# Designing a minibinder against cyanobacterial PII

How do you grip a helical surface that mixes tiny alanines with long, flexible, positively charged side chains? That is the problem at this site on nitrogen regulatory protein PII from Cyanobacteriota.

Target sequence: MKRIDLFLSERELNRVCRTITAAGAKGYSVMRHVTGMGPSGEISEAMDFSGLGANAHVIVFVEDELLGAVGTALRPLLKRYGGVGFVSSAEPL

Starting minibinder, 67 residues: PMEFTLDDGTLLIAEGVDLDSKEPNVYKISKGFLLIFYPEDGEIILADEEKSYVYDIDTKEITPINN

Folding the sequences together gives this model.
Amino acid sequence: MKRIDLFLSERELNRVCRTITAAGAKGYSVMRHVTGMGPSGEISEAMDFSGLGANAHVIVFVEDELLGAVGTALRPLLKRYGGVGFVSSAEPL
Amino acid sequence: PMEFTLDDGTLLIAEGVDLDSKEPNVYKISKGFLLIFYPEDGEIILADEEKSYVYDIDTKEITPINN
Repeated sequence: MKRIDLFLSERELNRVCRTITAAGAKGYSVMRHVTGMGPSGEISEAMDFSGLGANAHVIVFVEDELLGAVGTALRPLLKRYGGVGFVSSAEPL
Repeated sequence: PMEFTLDDGTLLIAEGVDLDSKEPNVYKISKGFLLIFYPEDGEIILADEEKSYVYDIDTKEITPINN
């Protein structure tokens, strides 16, 4: 099983979360009003650190066989609207 | 069926796309691509593991998403 972490503008939450669901993910978690500093200029350009509640963190768990479809659906959104995504391994308890 | 000609001449064929949907939908289409329909924006994203494109439903223009 895989864990996907997305860091993006709150303005894009609706599109991203509906895309995750449409790609077949069974659920996701959202943290709003996230503050931080990006690891590079690319993240800083995609994030609004001047506004209250400008950024969000989305967590989604998917089976290994679904990662390809979810990743393929999300990559264009990250390229167009900014944000970053990370994939790690996870085991359910 | 819908047909899309990419900038490299690749022809993509999509069957069963519901353009009357009010929610985004994802379809597996020819040549290992996905089609993602965004009804609120009138846009279709065509993507595989390497490349992605925007198709504007009104103008029928296909533009690569680069970066």

The binder lays its strands and loops across the target's helices. All structures and binding changes here are computed predictions, with no measurement to confirm them. Each step starts from the current lead, and its swaps carry forward only where stated.

## Step 1: N25D and D48R

Predicted binding deteriorates after N25D and D48R. Binder strand position 25 goes from grazing target A22 to forming a salt bridge with target R18. However, loop position 48 loses its backbone hydrogen bond to target R75, and binder E40 loses its own bridge to R18. The new bridge may simply replace the old one, though neither swap is tested alone.

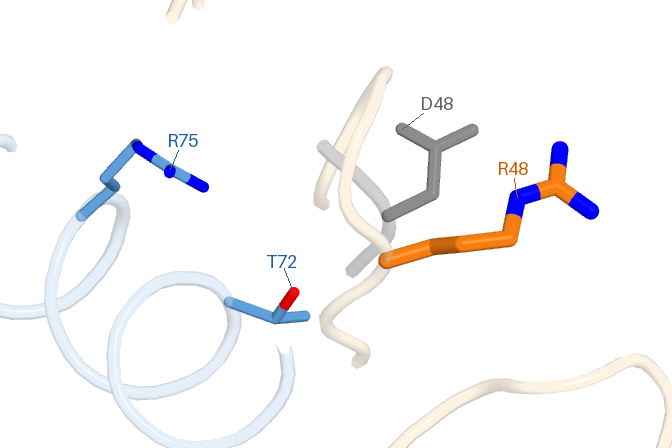
D48R beside target T72 and R75, with the old side chain gray, the new one orange and target residues blue. Only one of the repeated predictions is pictured each time, with dashes for its possible hydrogen bonds; the discussion ignores those that don't recur across predictions.

## Step 2: E23R and L34R

Per the model, E23R with L34R probably impairs recognition severely. In the current lead, loop residue E23 pairs with target R18, while strand residue L34 rests against target A69 and T72. The variant has no reliable placement. Charge repulsion and a lost nonpolar contact are both plausible causes.

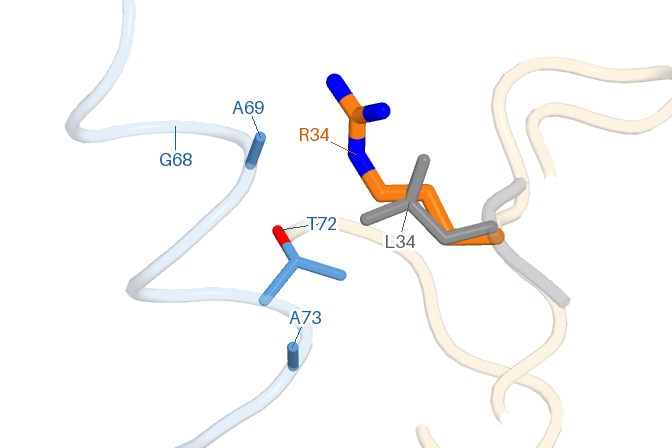
L34R with target G68, A69, T72 and A73.

## Step 3: I65Y

Predicted affinity for the I65Y variant drops sharply. Binder loop residue I65 lies against target K79 and R80, presumably using their hydrocarbon stems. A bulky aromatic ring may fit poorly there, but the variant's position is too uncertain to tell.

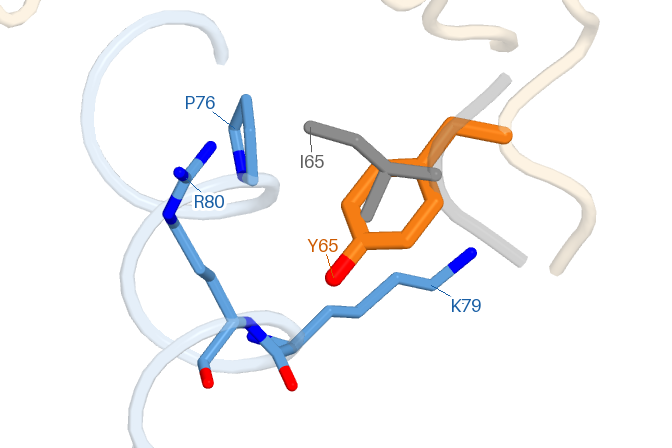
I65Y near target P76, K79 and R80.

## Step 4: D41V

With D41V, the modelled interaction is undermined. This binder loop position trades a salt bridge with target R15 for nonpolar contact with target Y81, and neighboring E40 loses its bridge to target R18. Binder Y38 gains contact with target L77 and Y81, but the added packing apparently cannot repay the lost charge pairing.

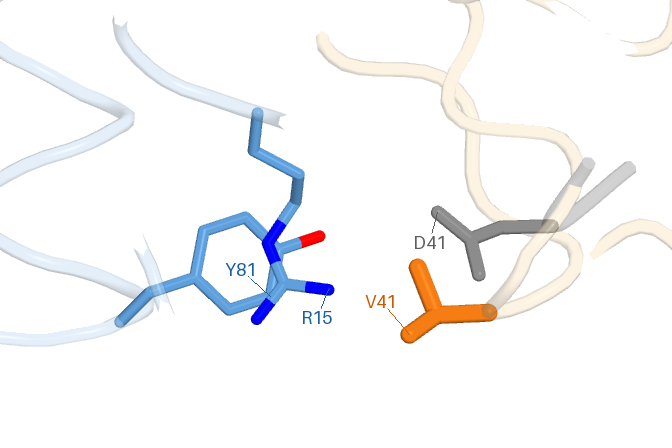
D41V with target R15 and Y81.

## Step 5: N67R

N67R is predicted to weaken binding greatly. The binder's last residue only brushes target K79, before and after. Binder E40 loses its salt bridge to target R18, and extra positive charge may be unwelcome here, but the contacts do not explain so large a drop.

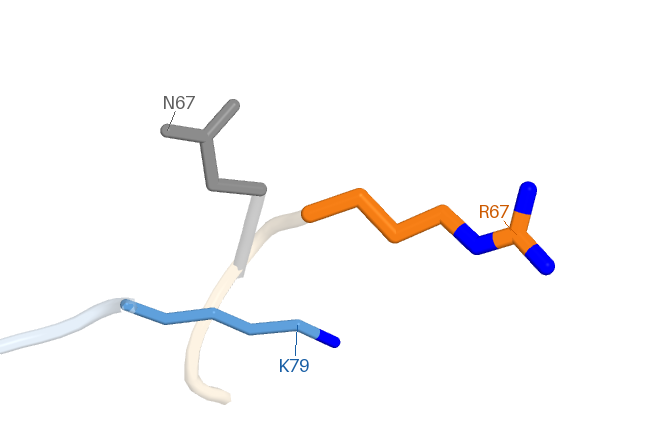
N67R beside target K79.

## Step 6: V26F

Computed binding deteriorates badly after V26F. On a binder strand, valine covers target A22 and A23, and phenylalanine also reaches target A69 and A73. Touching more residues need not mean fitting better: alanines leave the helix backbone close to the surface, so a large ring may prop the partners apart.

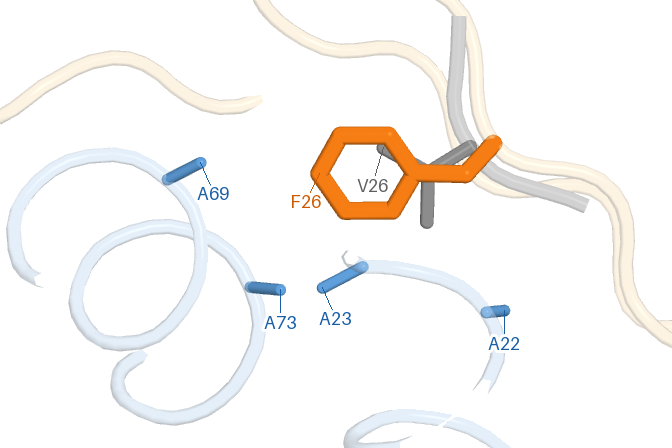
V26F with target A22, A23, A69 and A73.

## Step 7: A47L

According to the model, A47L probably does major damage to recognition. Binder strand residue A47 sits just within reach of target T72 and P76, and the leucine variant cannot be placed with confidence. What looks like spare room may be too tight for leucine.

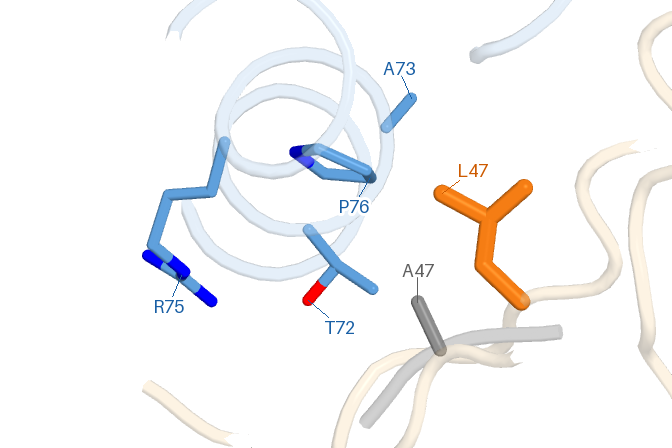
A47L near target T72, A73, R75 and P76.

## Step 8: K22L

Predicted affinity for the K22L variant stays about the same. The binder loop gives up a backbone hydrogen bond to target R18 and keeps only a glancing contact. That bond may contribute little, or removing a positive charge may offset its loss. The swap is not kept.

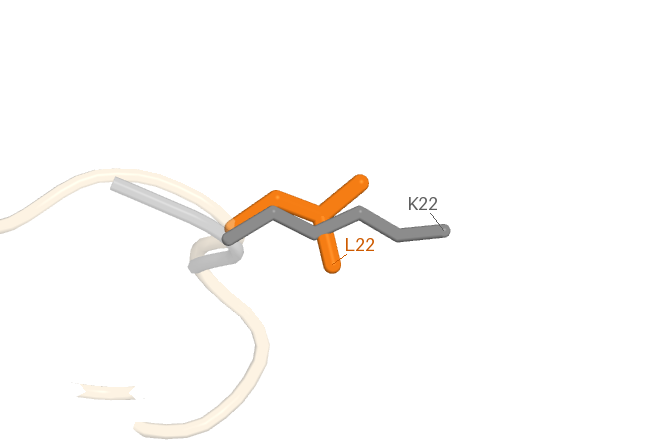
K22L, with no target residue close enough to be drawn.

## Step 9: I36W and A47T

With I36W and A47T, the computed interaction is heavily undermined. Binder strand position 36 extends its contact from target A73 to T19 and A22, while position 47 still skims target T72 and P76. Meanwhile, binder V26 loses target A23, and binder L34 loses target A69 and T72. Tryptophan may crowd out its neighbors, although threonine could share the blame.

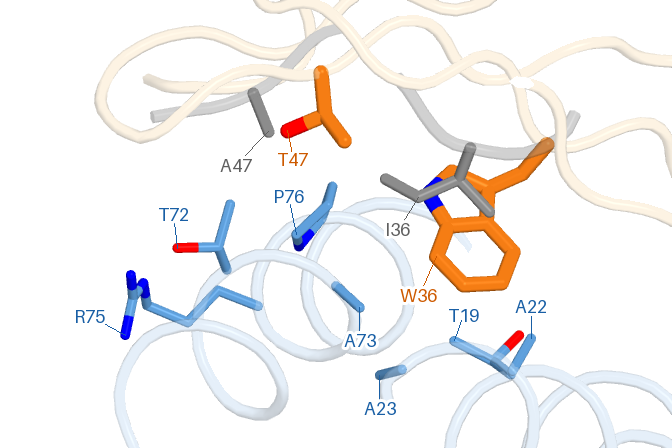
I36W and A47T with target T19, A22, A23, T72, A73, R75 and P76.

## Step 10: L34E and A47G

L34E plus A47G is predicted to weaken binding drastically. No dependable arrangement of the complex emerges. Glutamate puts a charge where leucine covers target A69 and T72, and glycine removes a methyl group near target T72 and P76 and may loosen the binder's strand. Either could be costly.

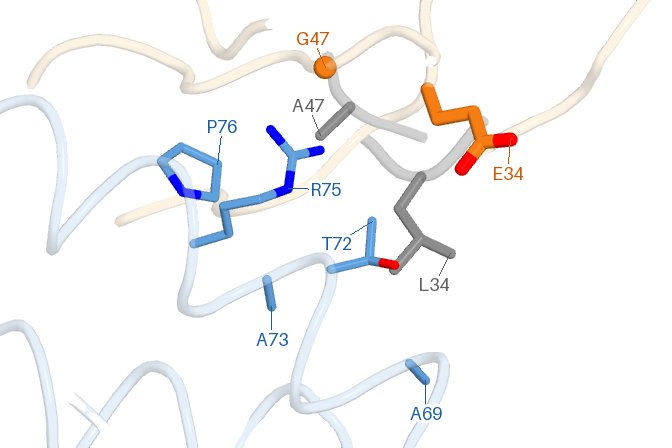
L34E and A47G laid onto the earlier design's pose, with target A69, T72, A73, R75 and P76.

## Step 11: P24W and D48T

Expected binding deteriorates steeply after P24W and D48T. In the current lead's loops, P24 leans on target R18 and the D48 backbone hydrogen-bonds to target R75. The variant's contacts are too uncertain to read. Tryptophan may be too large, or threonine may reshape its loop.

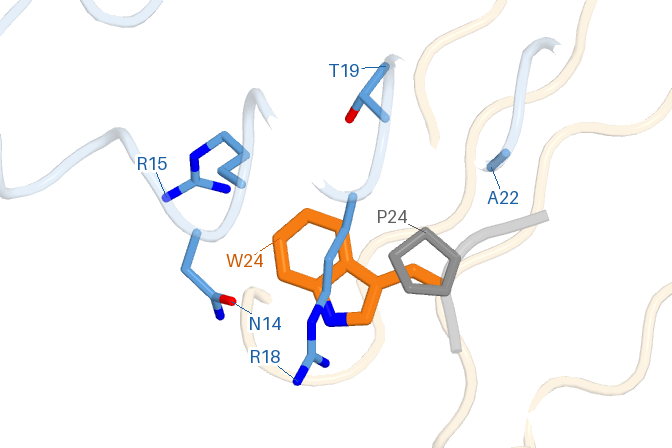
P24W with target N14, R15, R18, T19 and A22.

## Step 12: L34I and E40D

Per the model, L34I with E40D probably impairs recognition. Binder position 34 shifts from target A69 and T72 to T72 and A73, while the shorter acid at binder position 40 still pairs with target R18. Both swaps preserve chemical character, which suggests that branching or reach matters.

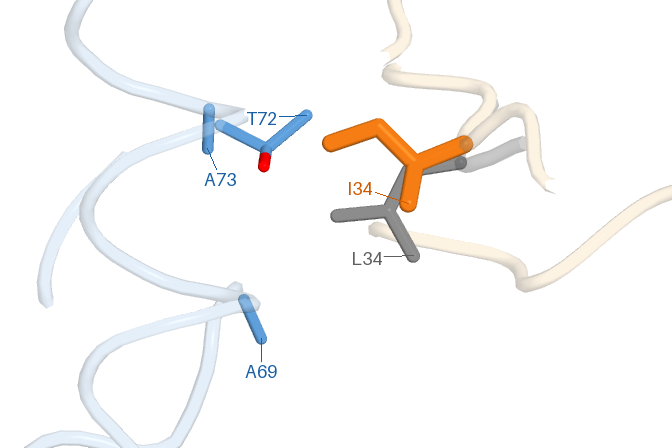
L34I beside target A69, T72 and A73.

## Step 13: I65D

Predicted affinity for the I65D variant falls a long way. An acid beside target K79 and R80 looks attractive on paper, yet the model finds no convincing placement. Together with I65Y, this suggests that the binder needs an aliphatic side chain against their stems.

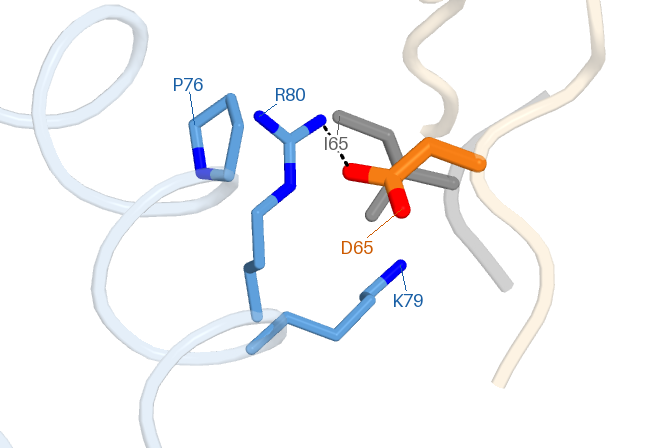
I65D near target P76, K79 and R80.

## Step 14: N25S

With N25S, the modelled interaction is reinforced. Both asparagine and serine make only marginal contact with target A22, so the contacts do not explain the gain. Serine may suit the local shape of the binder's strand. This variant becomes the current lead.

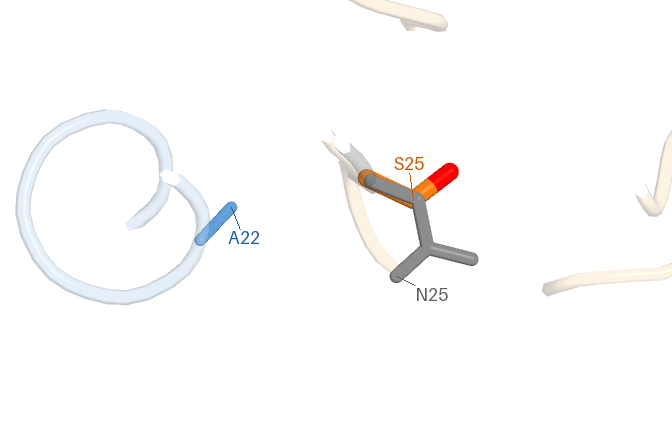
N25S beside target A22.

## Step 15: T5I and P24V

T5I plus P24V is predicted to strengthen binding. Binder loop position 24 keeps its contact with target R18 and adds target A22, a natural partner for a compact nonpolar group. Binder position 5 has no persistent target contact either way, though isoleucine could stabilize its strand. Credit cannot be divided, and both swaps join N25S in the current lead.

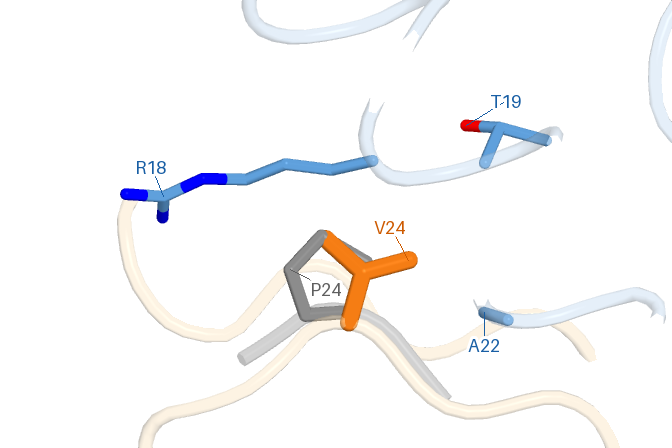
P24V with target R18, T19 and A22.

## Step 16: E40I

Predicted binding remains comparable after E40I. In the current lead, loop residue E40 no longer pairs with target R18 and merely grazes target N14. Isoleucine makes no lasting contact, so there seems little to lose or gain. E40 stays.

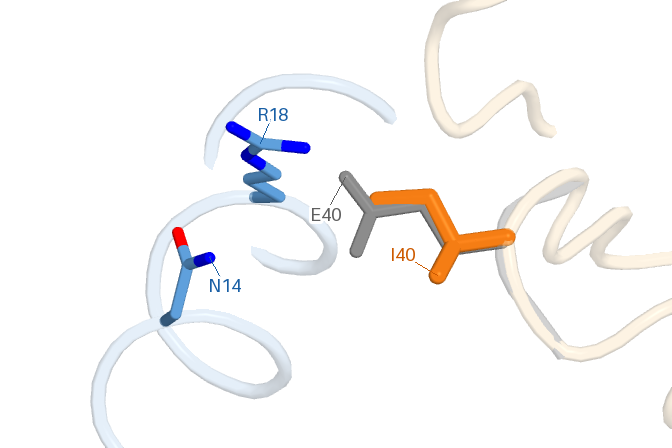
E40I with target N14 and R18.

## Step 17: I36E and E49V

The model indicates that I36E with E49V probably impairs recognition. Binder position 36 still meets target A73, but now sets a charge against a methyl group. Binder loop position 49 loses its backbone hydrogen bond to target R75, and binder V24 loses target A22. Either swap could be responsible, and neither is kept.

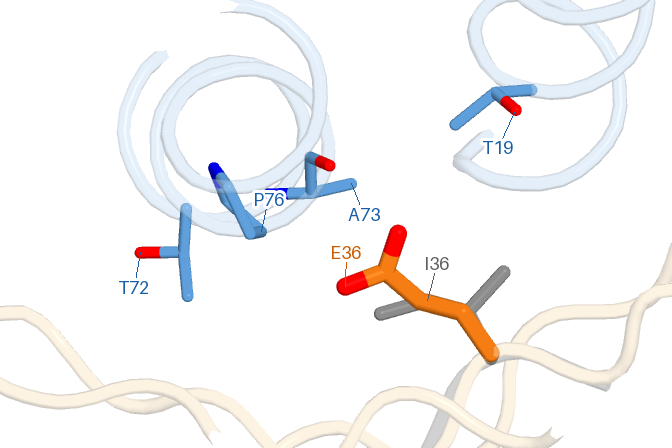
I36E with target T19, T72, A73 and P76.

## What this target wants from a binder

The best design carries T5I, P24V and N25S. It has a confidently modelled interface and is predicted to bind far better than the start.

Final sequence: PMEFILDDGTLLIAEGVDLDSKEVSVYKISKGFLLIFYPEDGEIILADEEKSYVYDIDTKEITPINN

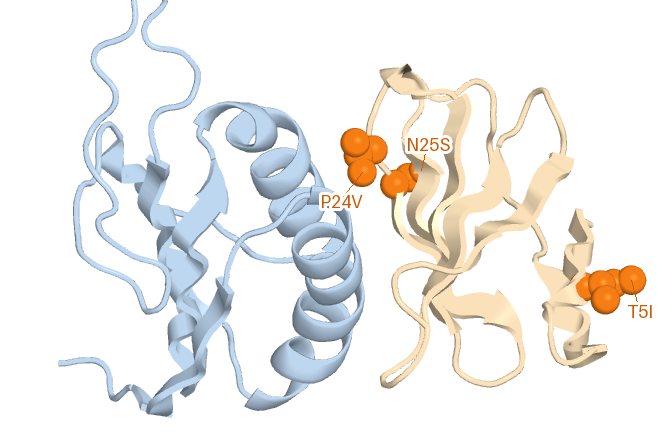
The final complex, with the target pale blue, the binder pale orange and side chains that differ from the start as orange spheres.

The predictions favor moderately sized aliphatic side chains over the target's alanines: binder V24 on target R18 and A22, V26 on target A22 and A23, L34 on target A69 and T72, and I36 on target A73. They also favor keeping binder I65 against target K79 and R80, with small residues at binder positions 25 and 47.

Polar contacts complete the modelled interface. Binder D41 pairs with target R15, binder E43 pairs with target R80, and the binder's E49 backbone hydrogen-bonds to target R75. Binder Y38 lies against target R15 and hydrogen-bonds to target T19, while binder I45 and S52 cover target P76 and binder V54 meets target R80. Y38, E43, I45, S52 and V54 are never swapped, so their value is inferred from structure alone.

The predictions argue against aromatics at binder positions 26 and 65, leucine at 47, an acid at 65, arginine at 67, and trading D41 for valine. Less directly, paired swaps warn against charges at 34 or 36 and tryptophan at 24 or 36. Overall, they favor compact nonpolar packing, with acids placed where they can pair with target arginines without displacing it.